# Mutating an antibody Fv against a Nitrosococcus polymerase beta-like region

The target is the DNA polymerase beta-like region from Nitrosococcus: MNTKPLNSTHNGNKDPLKKAPQWDIAEAQRIVREKLEAIKADIYLFGSRADGTMGRYSDIDIGIDPHEPLPTGLLAEIREALEESQIIYHVDLVDLSQVSKTFRRRVLEKGVQWKD

The starting binder is an antibody Fv: VH: DVQLQESGPSLVKPSQTLSLTCSVTGDSITSYSWSWIRKFPGNRLEYMGFVYSAELLSYNPSLKSRISITRDTSKNQYYLDLNSVTTEDTATYYCANGLMEYWGQGTLVTVSA VL: DIVLTQSPATLSVTPGNSVSLSCRASQSIINRLHWYQQKSHESPRLLIKYATTLQSGIPSRFSGSGSGTDFTLSINSVETEDFGMYFCQQLLTNLTTFGGGTKLEIK

The two are predicted to dock like this:
């Protein structure tokens, strides 16, 4: 599975979520927004290994905080769309209603919300 | 449809700050990122950087001490500030969306005494 | 920085003929290469994404090929509206870079 993120430094770059370039992050955003078009949810980009799995690693971490439970199968559909895309980085898609309150709070406090 | 439009001065004196505005319609600037690119005389394109938020941005290292890209979500605008300009900064400046599918029309900025 | 070298610098062609434009990267960029067209007094227009994917609204006479370090933009049966500058762009890293361009002009 994945290696742990290494700190990287870009000259003049203040990108704390820096495992993948913005181009792939923008594509992930487009796909997630398209699939959630009819769903009331807050979406967060976060960079911590807050999922707690040793040896697990992702380049793009996306948290979905739905206002109502997500329809059955929707998360799998979004994951499939991400896998079939031009994104070459690993994307971890997390339903924040299904995680511990502590983990959810960390994502809400430290993540960057995609507002729409 | 997404539309972007650059605005700002066409003439800036050396040592001053070049300040440009990109106005966006048809999409929210709270989308992941928004970019500035410039084209020099002689058709060389240079990526200047992007902004997503105050905490998530990236600048071309060649410009890092002089460049600032910021946004105002209430106006759906984002901005370029380039400090201490020289005649070498004369170029057409473009704004573009995060996937660079949509570009503004470009604005020529001449740096001259 | 990843350097993109475009050749030729200028390509003269009679409308109706086909052409190929080259872009070579200083290191492998996988398929992370886009092609743009820029006509006089216009902004760049995205033609091809990820080396081979035709952007919506772009005529099918445009196509892209290649991977790694060697990439080609092909225009089958050039039309008079196709004359202008063509740029490649690498998107492997946040510091995206562009090639120097190829000017396509009427012969």
């Amino acid at each position: 599975m994945n290696t742990k993120p290494l700190n990287s430094t870009h000259n003049g770059n203040k990108d704390p979520l820096k495992k993948a370039p913005q181009w792939d992050i923008a594509e992930a955003q487009r796909i997630v927004r398209e699939k959630l078009e009819a769903i009331k949810a807050d979406i967060y980009l976060f960079g911590s290994r807050a999922d707690g799995t040793m040896g697990r690693y992702s380049d793009i971490d996306i948290g979905i905080d739905p206002h109502e439970p997500l329809p059955t199968g929707l998360l799998a559909e979004i994951r499939e769309a991400l896998e079939e895309s031009q994104i070459i980085y690993h994307v971890d898609l997390v339903d924040l209603s299904q995680v511990s309150k502590t983990f959810r709070r960390r994502v809400l406090e430290k993540g960057v919300q995609w507002k729409d | 449809d997404v539309q972007l439009q650059e605005s700002g001065p066409s003439l800036v004196k050396p040592s001053q700050t070049l300040s440009l505005t990109c106005s966006v319609t048809g999409d929210s600037i709270t989308s992941y990122s928004w970019s500035w690119i410039r084209k020099f005389p002689g058709n060389r394109l240079e990526y200047m950087g992007f902004v997503y938020s105050a905490e998530l941005l990236s600048y071309n290292p060649s410009l890092k001490s002089r460049i600032s890209i910021t946004r105002d979500t209430s106006k759906n605008q984002y901005y370029l500030d380039l400090n201490s300009v020289t005649t070498e900064d004369t170029a057409t400046y473009y704004c573009a969306n995060g996937l660079m599918e949509y570009w503004g029309q470009g604005t020529l900025v001449t740096v001259s005494a | 920085d990843i350097v993109l070298t475009q050749s030729p610098a200028t390509l003269s062609v009679t409308p109706g003929n086909s052409v190929s434009l080259s872009c070579r990267a200083s290191q492998s960029i996988i398929n992370r290469l886009h092609w743009y067209q820029q006509k006089s007094h216009e902004s760049p227009r995205l033609l091809i994404k990820y080396a081979t994917t035709l952007q919506s609204g772009i005529p099918s006479r445009f196509s892209g090929s290649g991977s790694g370090t060697d990439f080609t933009l092909s225009i089958n049966s050039v039309e008079t509206e196709d004359f202008g500058m063509y740029f490649c762009q690498q998107l492997l890293t946040n510091l995206t870079t562009f090639g120097g361009g190829t000017k396509l002009e009427i012969k």

The site centres on the target's helical stretch from Gln22 to Arg33, with a loop around Gln86 and a strand around Trp114 nearby. Numbering is sequential along each chain. Binder residues are marked VH or VL, and unmarked residues belong to the target. All structures and outcomes here are computed predictions, plausible but never measured.

## Candidate 1

VL Asn31Arg lengthens a CDR-L1 residue that only grazes Gln86. The mutation is predicted to be deleterious, so the starting design remains the running best. The arginine finds no lasting partner, and in the shifted pose VH Thr30 stops packing against Lys115, which may explain the cost.

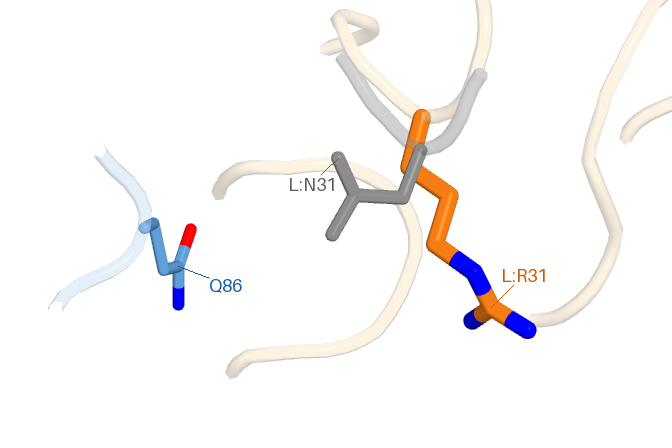
VL Asn31Arg near Gln86, with the old side chain gray, the new one orange and target residues blue. Each close-up shows one of several predicted models, with close polar atoms joined by dashes; the text counts only contacts that most of the models share.

## Candidate 2

VL Arg32Ile replaces a CDR-L1 arginine that forms a salt bridge with Asp24, hydrogen-bonds to the Gln86 backbone and lies against Ile88. The modelled interface deteriorates sharply, and the mutation is dropped. No reliable pose emerges, probably because isoleucine can supply neither polar interaction.

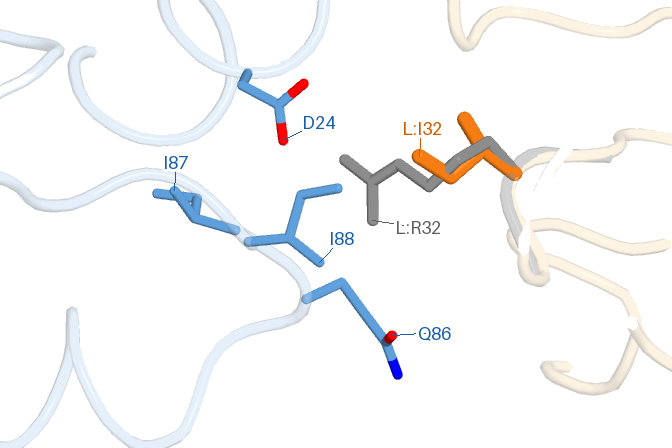
VL Arg32Ile laid onto the earlier pose, beside Asp24, Gln86 and Ile88.

## Candidate 3

VL Arg32Tyr/Thr93Ser/Thr96Pro changes the same arginine and two CDR-L3 residues: VL Thr93, whose backbone hydrogen-bonds to Trp23, and VL Thr96, which rests against it. The set is predicted to destabilize the complex severely and is discarded. Again the binder cannot be placed with confidence. Losing the arginine is a likely cause, though the other mutations may contribute.

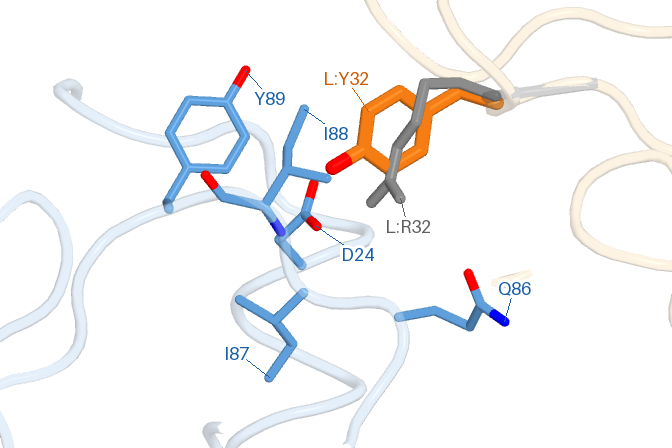
VL Arg32Tyr laid onto the earlier pose, near Asp24, Gln86 and Ile88.

## Candidate 4

VL Asn94Asp puts a charge on a CDR-L3 residue that touches Pro21 and hydrogen-bonds to the Gln22 backbone. This is predicted to be beneficial and becomes the running best. Aspartate keeps those contacts, adding a bond from its own backbone to Gln22 and a salt bridge with Arg49. As the pose adjusts, VH Asp27 pairs with Arg33 and VH Tyr52 loses its packing on Trp114. The gain probably comes from adding a complementary charge with little change in shape.

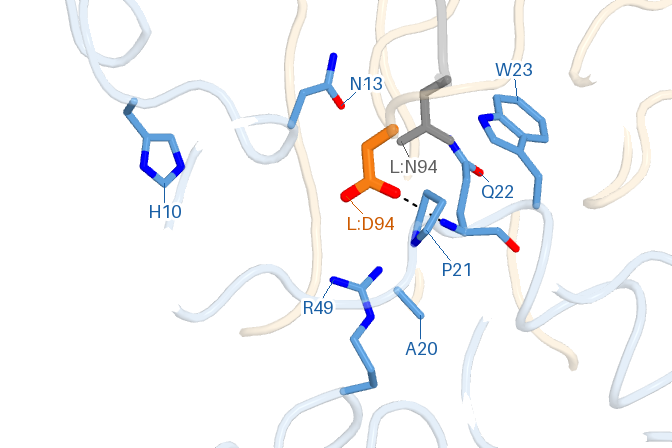
VL Asn94Asp among Pro21, Gln22 and Arg49.

## Candidate 5

VH Phe50Gln removes a CDR-H2 ring that lies against Gln22. The modelled interface deteriorates, so phenylalanine stays. Glutamine touches both Gln22 and Trp23, but the binder moves. Despite new contacts elsewhere, hydrogen bonds from VH Ser31 to Arg33 and VH Ser33 to Gln22 disappear. The rigid ring may hold this region in better register.

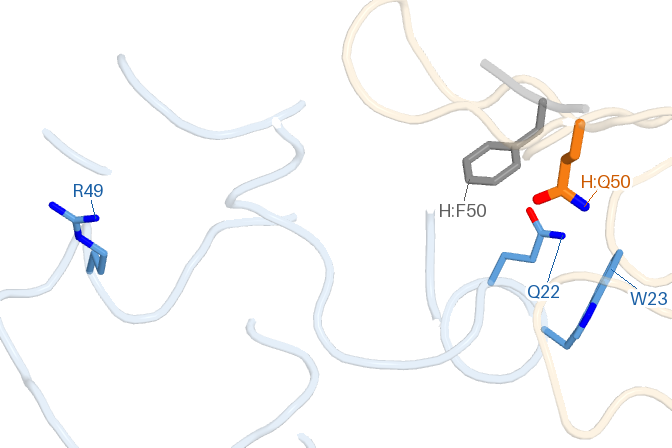
VH Phe50Gln with Gln22, Trp23 and Arg49.

## Candidate 6

VH Ser31Pro/Leu56Ala comes with VL Leu91Met. Beforehand, VH Ser31 in CDR-H1 hydrogen-bonds to Arg33, VH Leu56 in CDR-H2 brushes Arg49, and VL Leu91 in CDR-L3 meets Trp23. The combination is predicted to be deleterious and is not kept. The proline backbone bonds to Gln29, alanine has no stable contact, and methionine still meets Trp23. Losing the Arg33 bond and the one from VH Ser33 to Gln22 may matter, but no single mutation can be blamed.

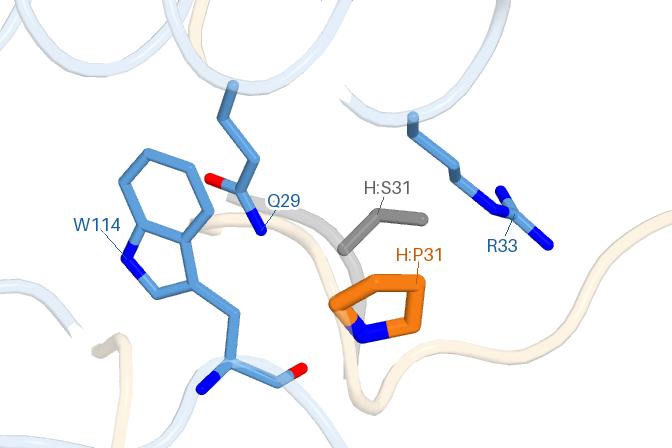
VH Ser31Pro near Gln29, Arg33 and Trp114, with the old binder laid onto the new pose.

## Candidate 7

VH Ser33Phe places a large ring in CDR-H1, where serine hydrogen-bonds to Gln22. It is predicted to stabilize the complex and is carried forward. The ring covers Gln22, Ile25 and Ala26. In the shifted pose, VH Ser31 trades its Arg33 bond for bonds to Gln29 and the Gln113 backbone, while VH Tyr32 bonds to the Ala26 backbone. Burying this partly hydrophobic helix face likely outweighs the serine's hydrogen bond.

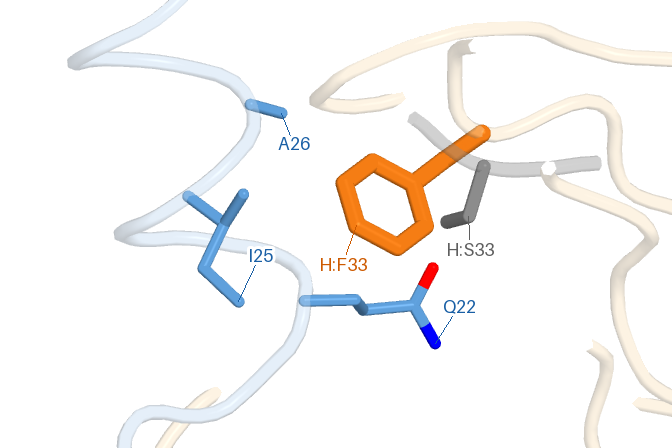
VH Ser33Phe beside Gln22, Ile25 and Ala26.

## Candidate 8

VH Thr30Ser trims a methyl group from a CDR-H1 residue in marginal contact with Arg33 and Lys115. The predicted effect is deleterious, and threonine is retained. Serine gains a hydrogen bond to the Lys115 backbone, but its neighbours lose theirs to Gln113 and Ala26, apparently a poor exchange.

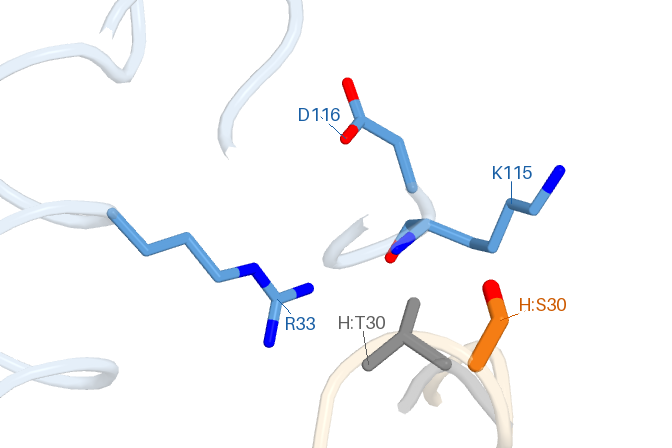
VH Thr30Ser near Arg33, Lys115 and Asp116.

## Candidate 9

VH Glu55Ile accompanies VL Leu91Thr/Thr96Glu. The CDR-H2 glutamate has no steady partner, while both VL residues lie against Trp23. The modelled interface improves, and all three mutations enter the running best. VH Ile55 now packs against Ala50 and Asp51, VL Thr91 stays on Trp23, and VL Glu96 hydrogen-bonds to Gln22. CDR-H1 also rearranges its contacts toward Arg33. Removing a negative charge near Asp51 and adding the Gln22 bond could both help, though this candidate cannot separate them.

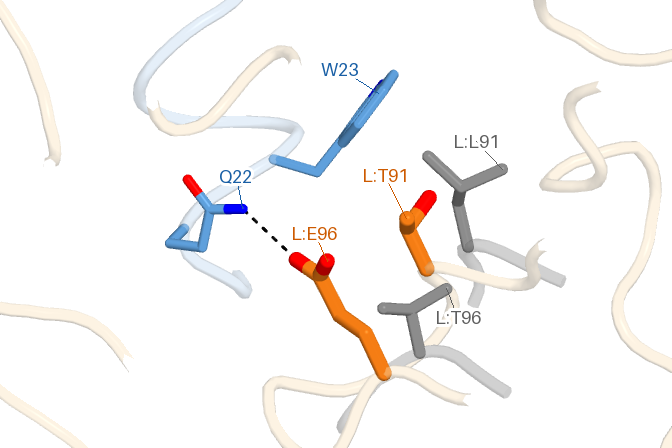
VL Leu91Thr/Thr96Glu with Gln22 and Trp23.

## Candidate 10

VL Tyr50His shrinks a CDR-L2 ring that hydrogen-bonds to Trp23 and contacts Trp23, Glu27 and Gln86. The swap is predicted to be neutral, so tyrosine stays. Histidine loses the packing against Trp23 but preserves the hydrogen bond and the other contacts, which seems sufficient.

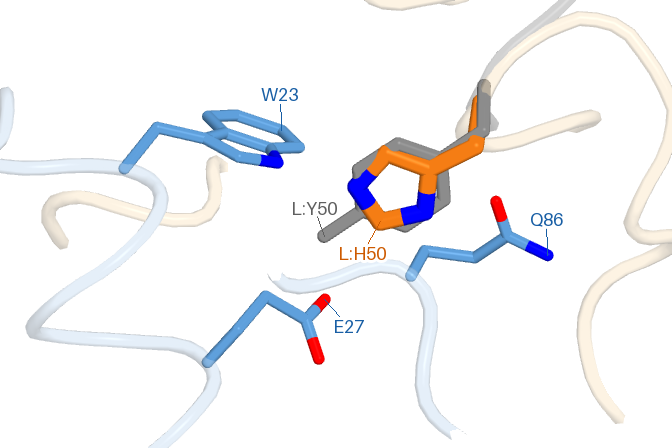
VL Tyr50His among Trp23, Glu27 and Gln86.

## Candidate 11

VL Glu96Asp shortens the side chain that hydrogen-bonds to Gln22. This is predicted to destabilize the complex, and glutamate is kept. Aspartate makes no persistent contact, and VL Lys49 in the framework loses its packing on Trp23 and its salt bridge with Glu27. Since the charge is unchanged, reach is the likely issue.

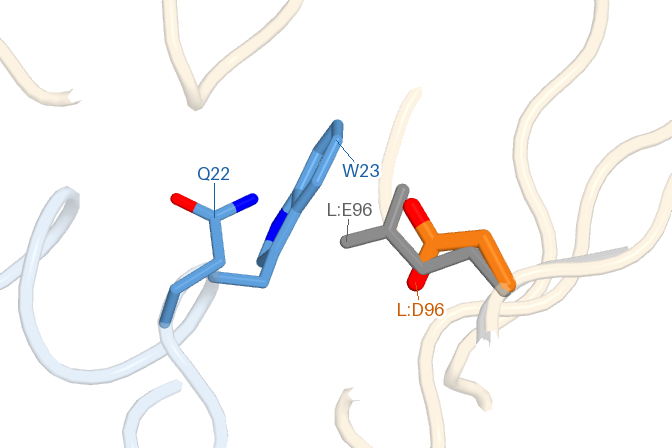
VL Glu96Asp near Gln22 and Trp23.

## Candidate 12

VH Phe33Thr with VL Thr91Leu/Glu96Ala alters, respectively, the ring over Gln22, Ile25 and Ala26, a contact with Trp23, and a hydrogen bond to Gln22. The modelled interface deteriorates drastically, leaving the running best unchanged. There is no dependable pose to inspect. VL Leu91 is tolerated in earlier designs, so suspicion falls on removing two partners of Gln22 at once.

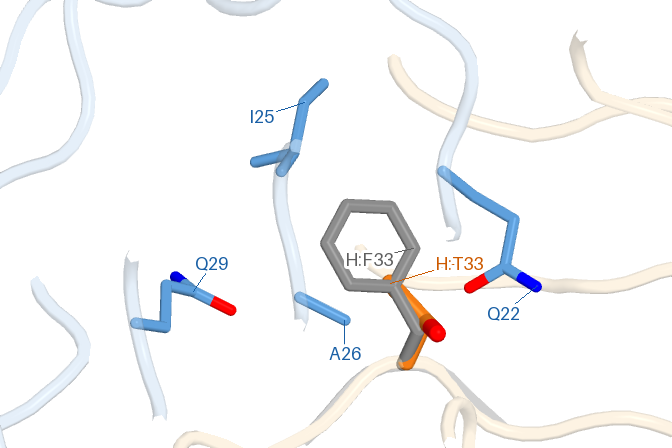
VH Phe33Thr laid onto the earlier pose, beside Gln22, Ile25 and Ala26.

## Candidate 13

VL Thr93Ser, now on its own, changes a residue that has come to rest against Leu17. It is predicted to be neutral and is not adopted. Serine leaves Leu17 and only skims Pro21, suggesting that the Leu17 contact contributes little.

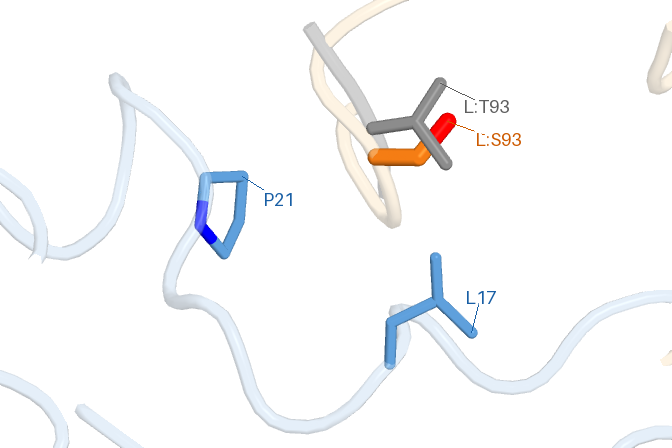
VL Thr93Ser with Leu17 and Pro21.

## Candidate 14

VL His34Phe enlarges a CDR-L1 ring that sits against Trp23. The mutation is predicted to be deleterious, so histidine remains. Phenylalanine still meets Trp23, but VH Tyr52 loses packing against Gln29 and Leu45, as does VH Leu99 against Glu27. The bulkier, nonpolar ring may disturb how VH seats on the target.

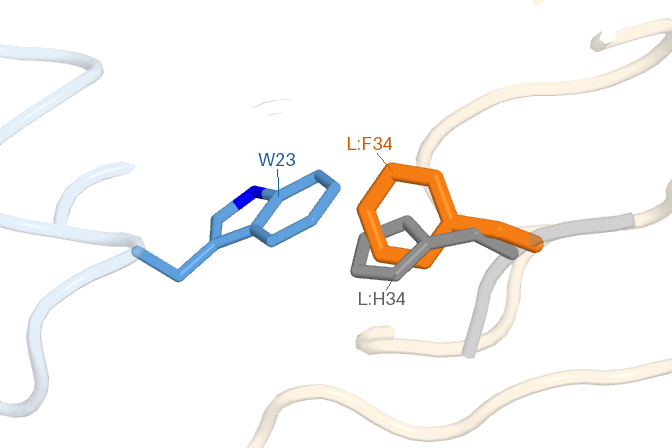
VL His34Phe beside Trp23.

## Candidate 15

VL Ser28Tyr adds bulk at a CDR-L1 position with no consistent target contact. The modelled interface is essentially unchanged, and serine stays. Tyrosine finds no lasting partner either, presumably because the position lies outside the working interface.

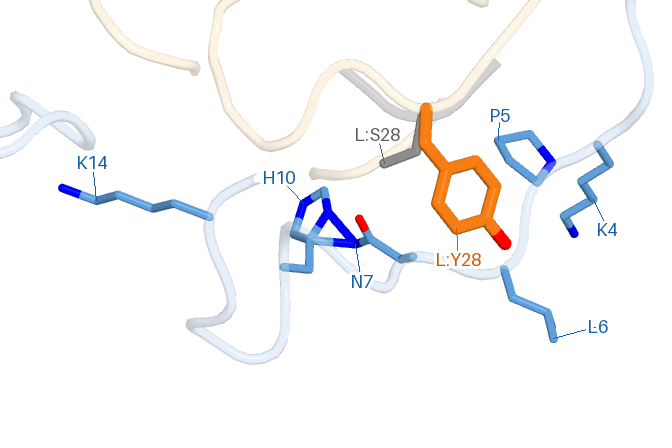
VL Ser28Tyr with target residues including Leu6, His10 and Lys14.

## The final design and what the target favors

The overall best is candidate 9, carrying VH Ser33Phe/Glu55Ile and VL Leu91Thr/Asn94Asp/Thr96Glu: VH: DVQLQESGPSLVKPSQTLSLTCSVTGDSITSYFWSWIRKFPGNRLEYMGFVYSAILLSYNPSLKSRISITRDTSKNQYYLDLNSVTTEDTATYYCANGLMEYWGQGTLVTVSA VL: DIVLTQSPATLSVTPGNSVSLSCRASQSIINRLHWYQQKSHESPRLLIKYATTLQSGIPSRFSGSGSGTDFTLSINSVETEDFGMYFCQQTLTDLETFGGGTKLEIK

Its interface is modelled with confidence and is predicted to be far better than the starting one.

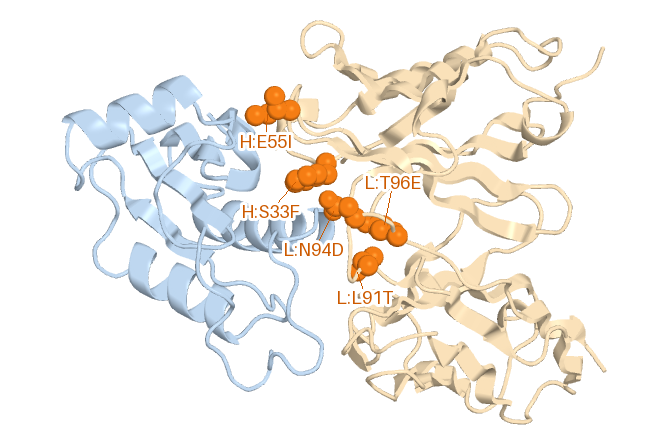
The final complex, with the target pale blue, the binder pale orange and the mutated side chains as orange spheres.

The predictions favor a binder that surrounds Gln22 and Trp23. On the Gln22 side, they prefer phenylalanines at VH 33 and VH 50, with a glutamate long enough to reach from VL 96. Trp23 is enclosed by VH Leu99, VH Met100, VL His34, VL Lys49, VL Thr91 and a hydrogen-bonding ring at VL 50, either tyrosine or histidine.

Around this core they favor complementary charges: arginine at VL 32 for Asp24, and aspartate at VL 94 for Arg49. Isoleucine at VH 55 fits against Ala50 and Asp51, though its individual contribution is untested. VL 28 and VL 93 appear tolerant of the changes tried.

The predictions argue most strongly against replacing VL Arg32 or stripping several core contacts together. They also disfavor shortening VL Glu96, serine at VH 30, glutamine at VH 50, arginine at VL 31 and phenylalanine at VL 34. Several of these keep or add a local contact while costing others elsewhere, so each mutation is best judged across the whole modelled interface.